# Mutations in an antibody Fv directed at bacterial thioredoxin

Target, bacterial thioredoxin: MKVLNQDEIKNVMSSGSGIVYFGAPWCKDCKFAKPILEELEKAYLNINFYDVNVDDSEGVRDEYAIRHIPTIFYLKDGKEIYDRVVEPRSKSSIEEGIKKLM

Starting Fv, with VH and VL each numbered sequentially: VH: EVQLVQSGAEVKKPGASVKVSCKASGYTFTKHLMHWVRQAPGQGLEWIGGINPKSGWTKYRQKFQGRVTMTADTSTSTVYMELSSLRSEDTAVYYCARGKDKSDEGDDDSGLDVWGQGTLVTVSS VL: DVQVTQSPSSLSASVGDRVTITCRSSQSLLDVDGTNYLSWYLHKPGKAPQLLIYEASNRASGVPDRFSGSGSGTDFTLTISSLQPEDFATYYCMQDFTDDDTFGQGTKVEIK

Co-folded model of the target and the binder:
Amino acid sequence: MKVLNQDEIKNVMSSGSGIVYFGAPWCKDCKFAKPILEELEKAYLNINFYDVNVDDSEGVRDEYAIRHIPTIFYLKDGKEIYDRVVEPRSKSSIEEGIKKLM
Amino acid sequence: EVQLVQSGAEVKKPGASVKVSCKASGYTFTKHLMHWVRQAPGQGLEWIGGINPKSGWTKYRQKFQGRVTMTADTSTSTVYMELSSLRSEDTAVYYCARGKDKSDEGDDDSGLDVWGQGTLVTVSS
Amino acid sequence: DVQVTQSPSSLSASVGDRVTITCRSSQSLLDVDGTNYLSWYLHKPGKAPQLLIYEASNRASGVPDRFSGSGSGTDFTLTISSLQPEDFATYYCMQDFTDDDTFGQGTKVEIK
């Protein structure tokens, strides 16, 4: 997945399209979600998959109302077109939102 | 030598708040998660939550969500835990404990390798 | 939530005995990289807990070699090969496979 810096996060969240994954290396629940997203990226070649490390990104907690990680956003032209998925426990819960981006 | 030194014992009334400090030394403070664990009288160990001192990101056990706040001060290498709306069942010894693995090297935190001496918090009328 | 349950809740043993404590998890603690997220602690009254074993089988620094950990997935064992007088304590397993760490209820080891 494409790792975003601070300026890229703002651009993607305001006008971008695709999946935005918020996580961290120390996040154990992220060890479940991240491999699934990497698998799905290979299956959905026309969808952008973005990776945000919350430790390297100031203000993302408050600006995007993120209370827990991992959190997955589904964006089309900077708008959430599907409910964000928080702490997913299955591949199908992640994949449902991707189908809405198609 | 890695050390965690906690603030002294506290006596509080129900409904009050308590803020316990944990000062770290002997390692790079921002490279390890800090956890808080408590033991009430006659009970086992109970994990409360943790904080990444580098970013201030926190994770709390659900039963404490809304009553606990953890903060870190990198200039003093100190972590704080504040527990509000205290009840008699919050009487316990509170420990800070360092996560063994470095949080910035892609490894998950696994095990609590250094512990503070504990802080007794007594909640009584 | 991932739950871990210890057995037995308490035991009595003599100096020199082999002691075995088990920890059973409600779900597998084995990650895709082969790591088991299970640790063991020793706790004496009036003292801070002490890490004995991390990642199921690795002895922490300074821990005597009479302590060993084994197991994988859902079933884990702490073994004390020859119990010493200083080993009377309560022992805890902890899972940290998820971001919500969970301790077992503890096993009190008493010296006869």

All structures and binding effects described here come from computation rather than measurement.

## 1. VL D99R

If VL D99R is introduced, binding is predicted to weaken sharply. In the starting design, this CDR-L3 aspartate lies against target C27, K28 and D29 and hydrogen-bonds to the backbone of K28 and D29. Arginine might seem a better neighbour for the acidic D29, but it cannot accept hydrogen bonds from backbone amides, and no reliable complex emerges. The starting design is kept.

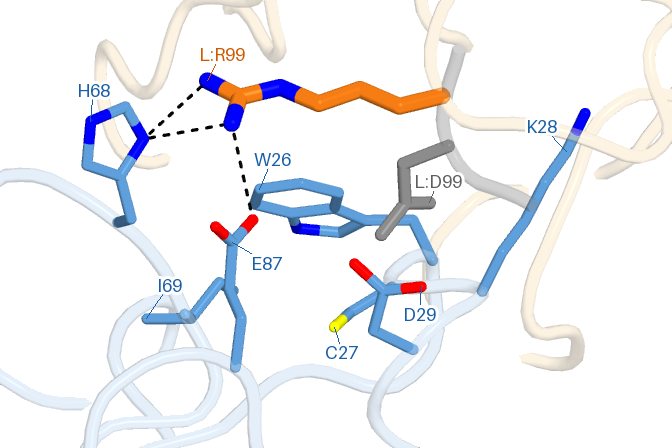
VL D99R, with the old side chain in gray, the new one in orange and target residues including C27, K28 and D29 in blue. Here and below, any dashes link polar atoms that lie close in one sampled model; the text counts only contacts that most of the models share.

## 2. VL Y37E + VL D99T

The complex bearing VL Y37E + VL D99T is predicted to be looser than the starting one. The variant replaces both the CDR-L3 aspartate and a CDR-L1 tyrosine that rests on target K28 and hydrogen-bonds to K31. Its binding geometry is uncertain, and the two effects cannot be separated. Neither mutation is kept.

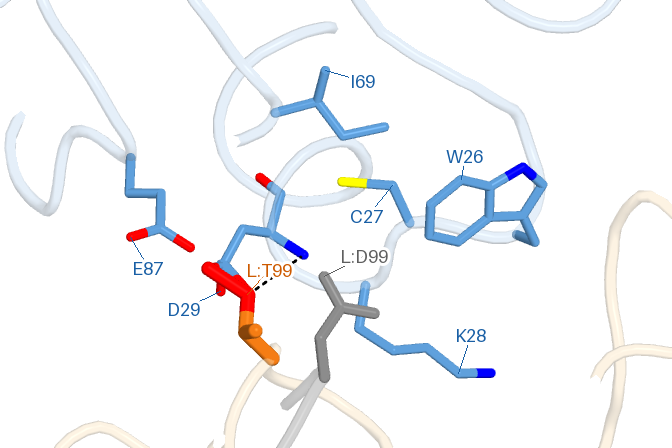
VL D99T near target C27, K28 and D29.

## 3. VH L33V + VL D99S

Under VH L33V + VL D99S, predicted affinity moves steeply downward. VH L33 in CDR-H1 contacts target W26, which the shorter valine may struggle to reach, while serine lacks the carboxylate of VL D99. The variant cannot be placed reliably on the target, so either explanation is tentative. The starting design stands.

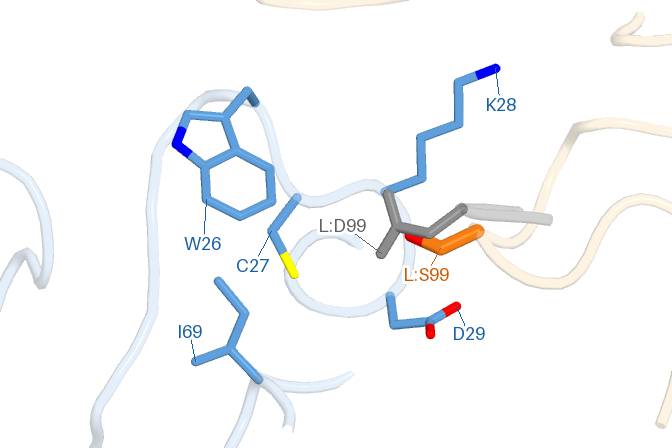
VL D99S beside target W26, C27, K28 and D29.

## 4. VH K102Y + VL D100R

The prediction for VH K102Y + VL D100R is improved binding. Neither original residue holds a steady contact with the target. The new CDR-H3 tyrosine lies against target W26, and the new CDR-L3 arginine forms a salt bridge with target E87, a charge that aspartate could not complement.

Elsewhere, VH K59 gains a salt bridge to target D29 and a hydrogen bond to the I69 backbone, and VL D99 adds a backbone hydrogen bond with target D29. VH N52 loses its hydrogen bond to target D55, and VH D108 its salt bridge to target K31. Either mutation could account for the gain, and both are carried forward.

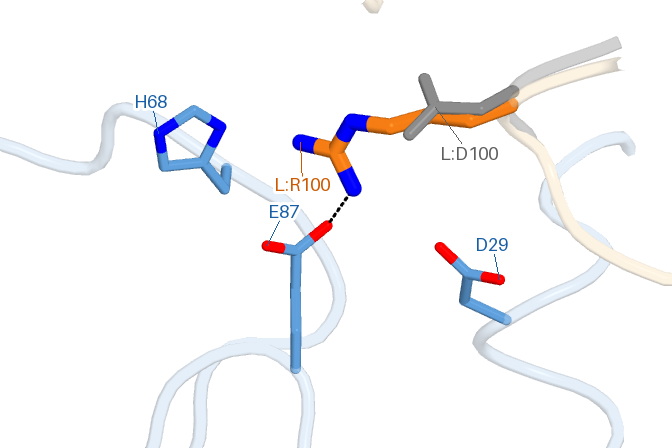
VL D100R with target D29, H68 and E87.

## 5. VH K59V + VH D109W

With VH K59V + VH D109W, the interaction is expected to be essentially unaffected. Valine in CDR-H2 gives up the lysine's salt bridges to target D29 and E87 and its bond to the I69 backbone. In CDR-H3, tryptophan trades polar contacts with target K28 and K31 for packing against W26, K28 and K31 and a hydrogen bond to the W26 backbone. Gains and losses may cancel, and the pair is not adopted.

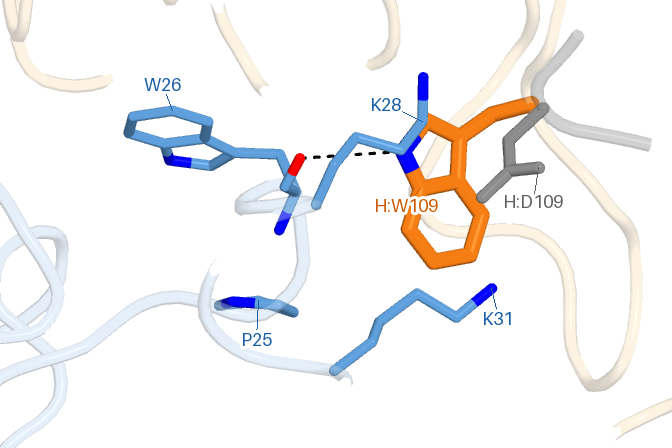
VH D109W among target P25, W26, K28 and K31.

## 6. VL Y37V

In sum, VL Y37V is a neutral change in predicted binding. The tyrosine touches target K28 and hydrogen-bonds to K31, whereas valine makes no lasting contact. Those interactions therefore appear to contribute little. The best design so far keeps its tyrosine.

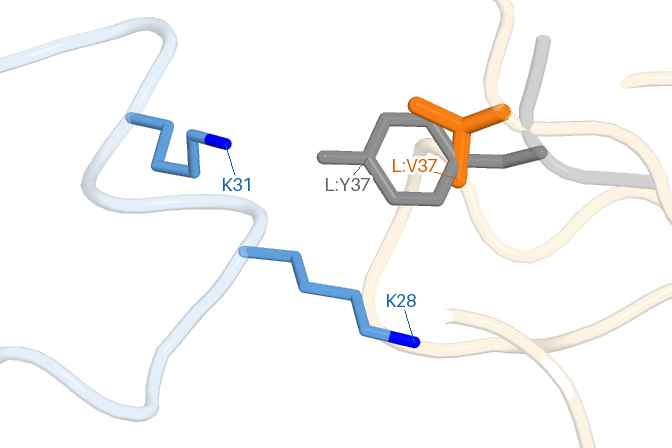
VL Y37V near target K28 and K31.

## 7. VL D99W

If VL D99W is introduced, modelled binding weakens greatly. The aspartate's hydrogen bonds to the backbone of target K28 and D29 suit a compact acceptor, and a bulky indole is unlikely to reproduce them. No dependable bound arrangement is found, and the aspartate stays.

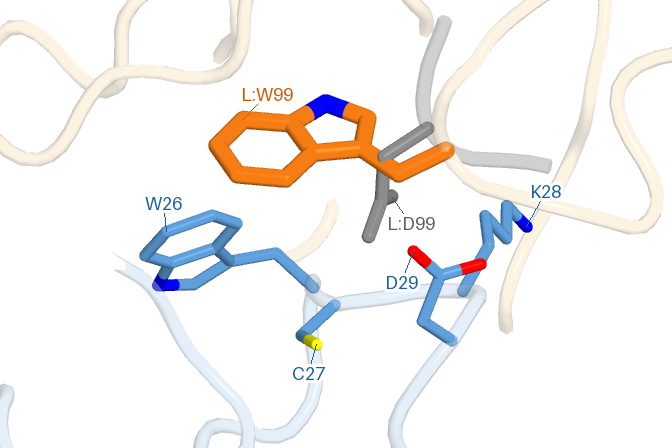
VL D99W alongside target W26, C27, K28 and D29.

## 8. VL D31L

The complex bearing VL D31L is predicted to be much tighter than that of the best design so far. This CDR-L1 aspartate originally formed a salt bridge with target K31 but by now only grazes it. Leucine packs against that lysine, whose long aliphatic stem can suit a nonpolar partner.

VL V32 also gains contact with target P35, and VL F97 with target F32. This hydrophobic packing along the target helix probably outweighs the hydrogen bonds lost between VL Y37 and target K31 and between VH G56 and target R61. The mutation is carried forward.

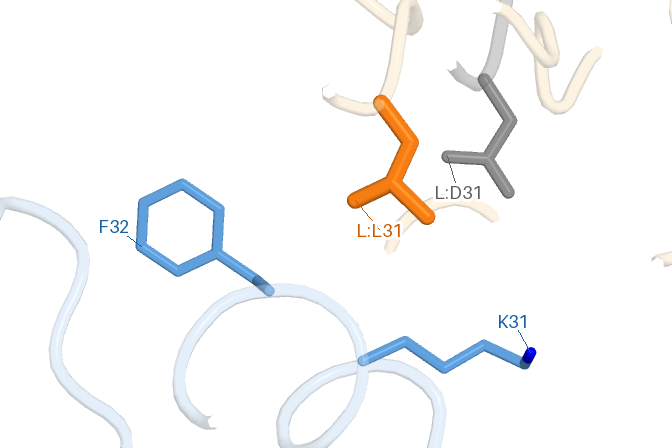
VL D31L with target K31 and F32.

## 9. VH K59L + VH Y102L

Under VH K59L + VH Y102L, computed affinity falls markedly. Leucine at VH 102 still contacts target W26, but leucine at VH 59 only brushes target H68 and cannot form the salt bridges to D29 and E87. VH D109 also loses its packing against target K28. The missing charge is a plausible cause, although losing the aromatic ring may matter too. Both mutations are discarded.

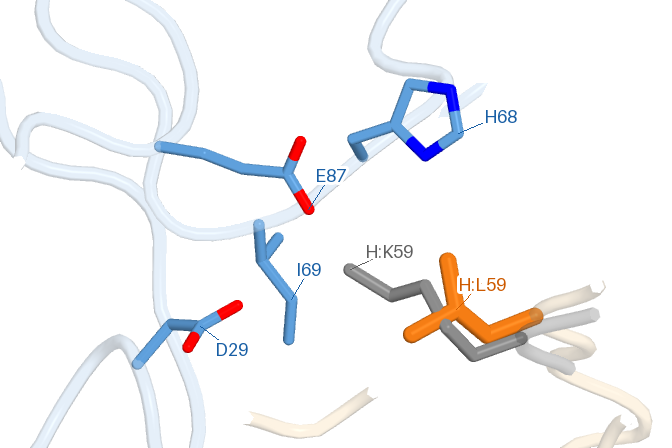
VH K59L near target D29, H68, I69 and E87.

## 10. VL D99P

The model's result for VL D99P is severely impaired binding. Proline removes the carboxylate that engages the backbone of target K28 and D29, and its ring may also distort CDR-L3. The complex is too uncertain to assign new contacts, and the mutation is dropped.

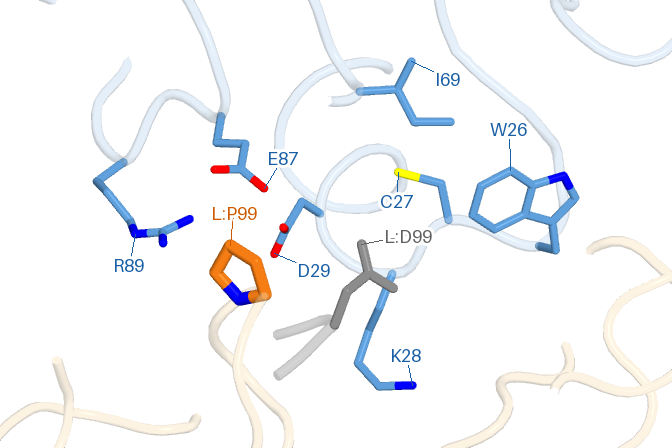
VL D99P with surrounding target residues, including C27, K28 and D29.

## 11. VL F97R

With VL F97R, the interaction is predicted to be disfavoured. This CDR-L3 phenylalanine sits against target F32, while arginine makes only glancing contact with K28, D29 and F32. VL D99 also loses a backbone hydrogen bond with target D29. The patch seems to prefer a nonpolar ring to a charged group, and phenylalanine is retained.

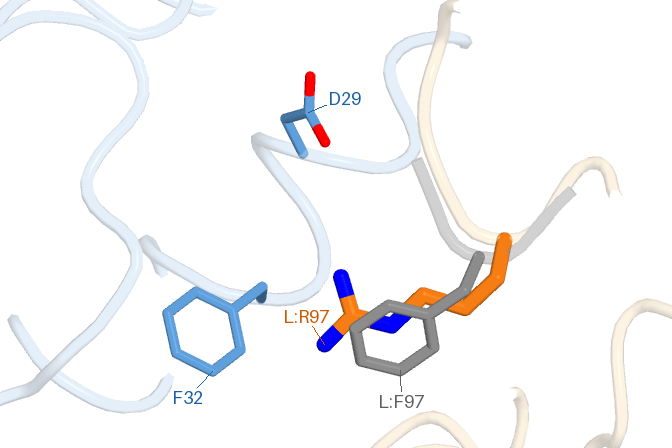
VL F97R beside target D29 and F32.

## 12. VH W57K + VL T98Y

Overall, VH W57K + VL T98Y is a large setback for predicted binding. VH W57 in CDR-H2 spans target W26, V54, R61, R67 and I69, whereas VL T98 in CDR-L3 only skims target K28, D29 and R89. Lysine probably cannot replace the broad indole surface, but the variant has no trustworthy structure and the tyrosine may share responsibility. Neither is kept.

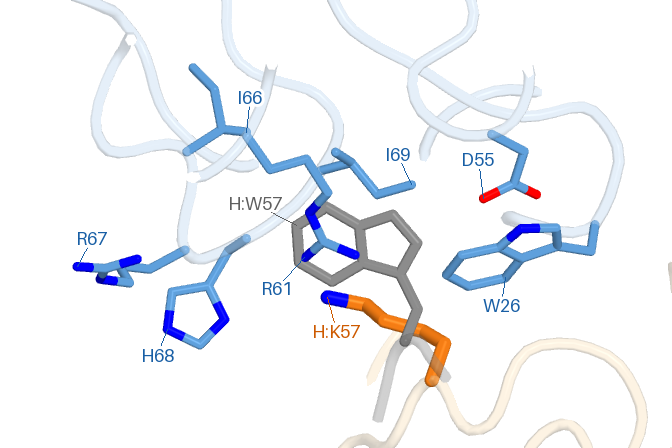
VH W57K amid target residues including W26, R61, R67 and I69.

## 13. VH S55Y

If VH S55Y is introduced, binding is expected to weaken substantially. The CDR-H2 serine lightly touches target W26, D55 and R61, while tyrosine packs against W26 and R61 and hydrogen-bonds to D55. However, VH L33 loses its packing with target W26, and VL D99 with target C27. The rigid ring may gain local contacts by shifting the binder away from more valuable ones. It is not carried forward.

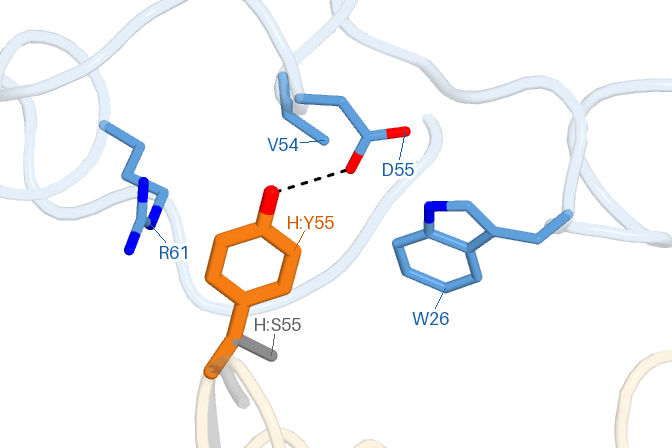
VH S55Y near target W26, V54, D55 and R61, with the previous binder superimposed on the new pose.

## 14. VL T98Q

The complex bearing VL T98Q is computed to be far looser than that of the best design so far. Glutamine turns the threonine's marginal contact with target R89 into packing and a hydrogen bond, and VL R100 gains a salt bridge to target D29. Meanwhile, target K28 loses its packing with VH D109 and its backbone hydrogen bond with VL D96. The disturbance around K28 may cost more than the new contacts return. Threonine stays.

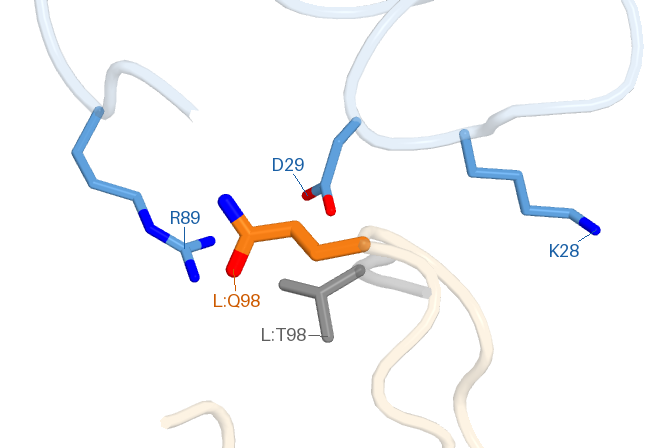
VL T98Q with target K28, D29 and R89.

## 15. VH S55R

Under VH S55R, predicted affinity moves upward. Where serine makes only faint contact, arginine lies along target D55, hydrogen-bonds to its backbone and makes a backbone hydrogen bond with target R61. Unlike tyrosine, it costs no contacts elsewhere, perhaps because a flexible, positive side chain fits more easily beside the acidic D55. The mutation joins the best design so far.

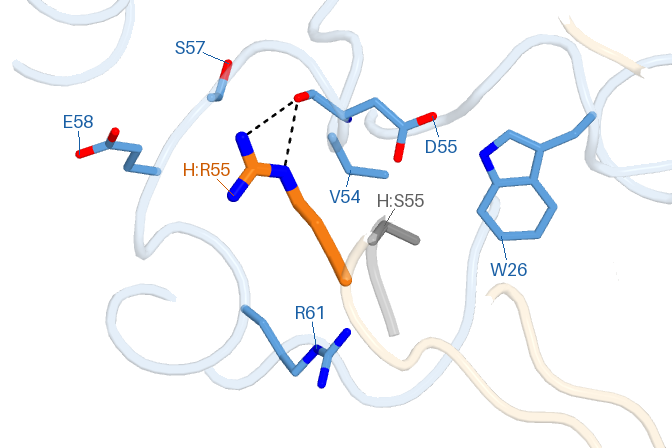
VH S55R next to target residues including D55, E58 and R61.

## 16. VH K59N

The prediction for VH K59N is impaired binding. Shorter and uncharged, asparagine only grazes target W26, H68 and E87, losing the salt bridges to D29 and E87 and the hydrogen bond to the I69 backbone. This single mutation supports a role for the lysine and suggests that VH D109W compensated for its loss in variant 5. Lysine is retained.

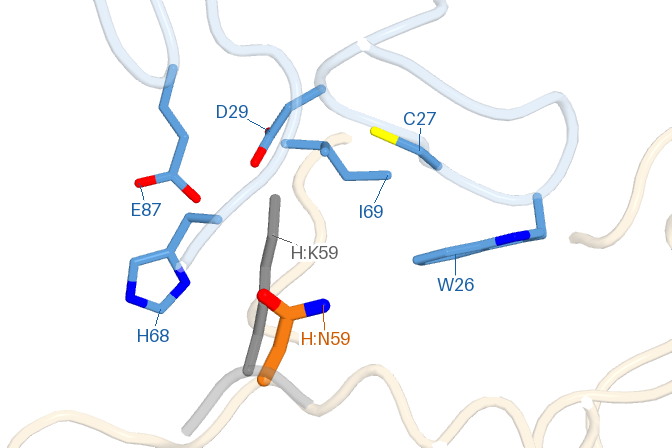
VH K59N among target residues including D29, H68, I69 and E87.

## 17. VL R100H

With VL R100H, the modelled interaction is strongly disfavoured. Arginine pairs with target E87, whereas histidine has no stable target contact, probably because it is shorter and mostly neutral. The salt bridge appears important, and arginine is kept.

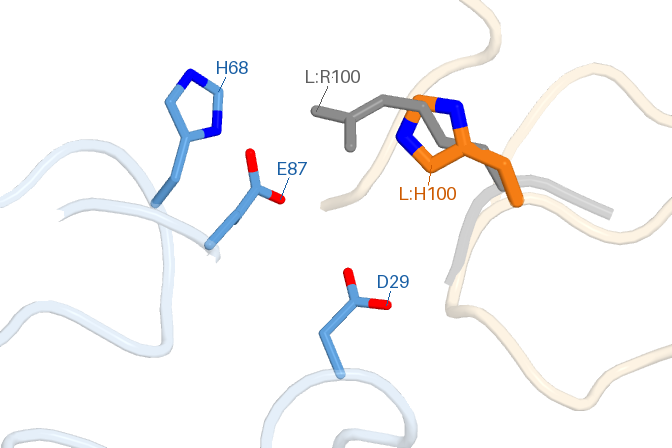
VL R100H near target D29, H68 and E87.

## Final design

The best design overall carries VH S55R + VH K102Y + VL D31L + VL D100R. It is predicted to bind far better than the starting Fv, and its interface is modelled with confidence.

Final sequences: VH: EVQLVQSGAEVKKPGASVKVSCKASGYTFTKHLMHWVRQAPGQGLEWIGGINPKRGWTKYRQKFQGRVTMTADTSTSTVYMELSSLRSEDTAVYYCARGKDYSDEGDDDSGLDVWGQGTLVTVSS VL: DVQVTQSPSSLSASVGDRVTITCRSSQSLLLVDGTNYLSWYLHKPGKAPQLLIYEASNRASGVPDRFSGSGSGTDFTLTISSLQPEDFATYYCMQDFTDRDTFGQGTKVEIK

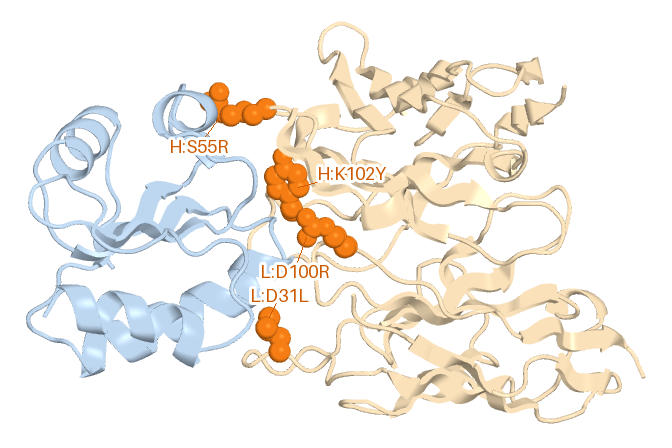
The whole final complex, with the target in pale blue, the binder in pale orange and side chains that differ from the start as orange spheres.

## What this thioredoxin wants from a binder

The predictions favour aspartate at VL 99, bonded to the backbone of target K28 and D29 despite the nearby like charge. Along the same helix they favour nonpolar packing, with VL L31, V32 and F97 against target K31, P35 and F32, respectively. Target W26 is surrounded by VH L33, N52, W57 and Y102, a largely hydrophobic and aromatic group whose individual contributions are not isolated.

The target's acidic residues appear to want long, positive side chains: VH K59 for target D29 and E87, VL R100 for target E87, and VH R55 alongside target D55.

The predictions argue against replacing VL D99, removing the charge at VH 59 or VL 100, and placing arginine at VL 97. They also disfavour tyrosine at VH 55 and glutamine at VL 98, which add local contacts while giving up established ones around target W26, C27 and K28.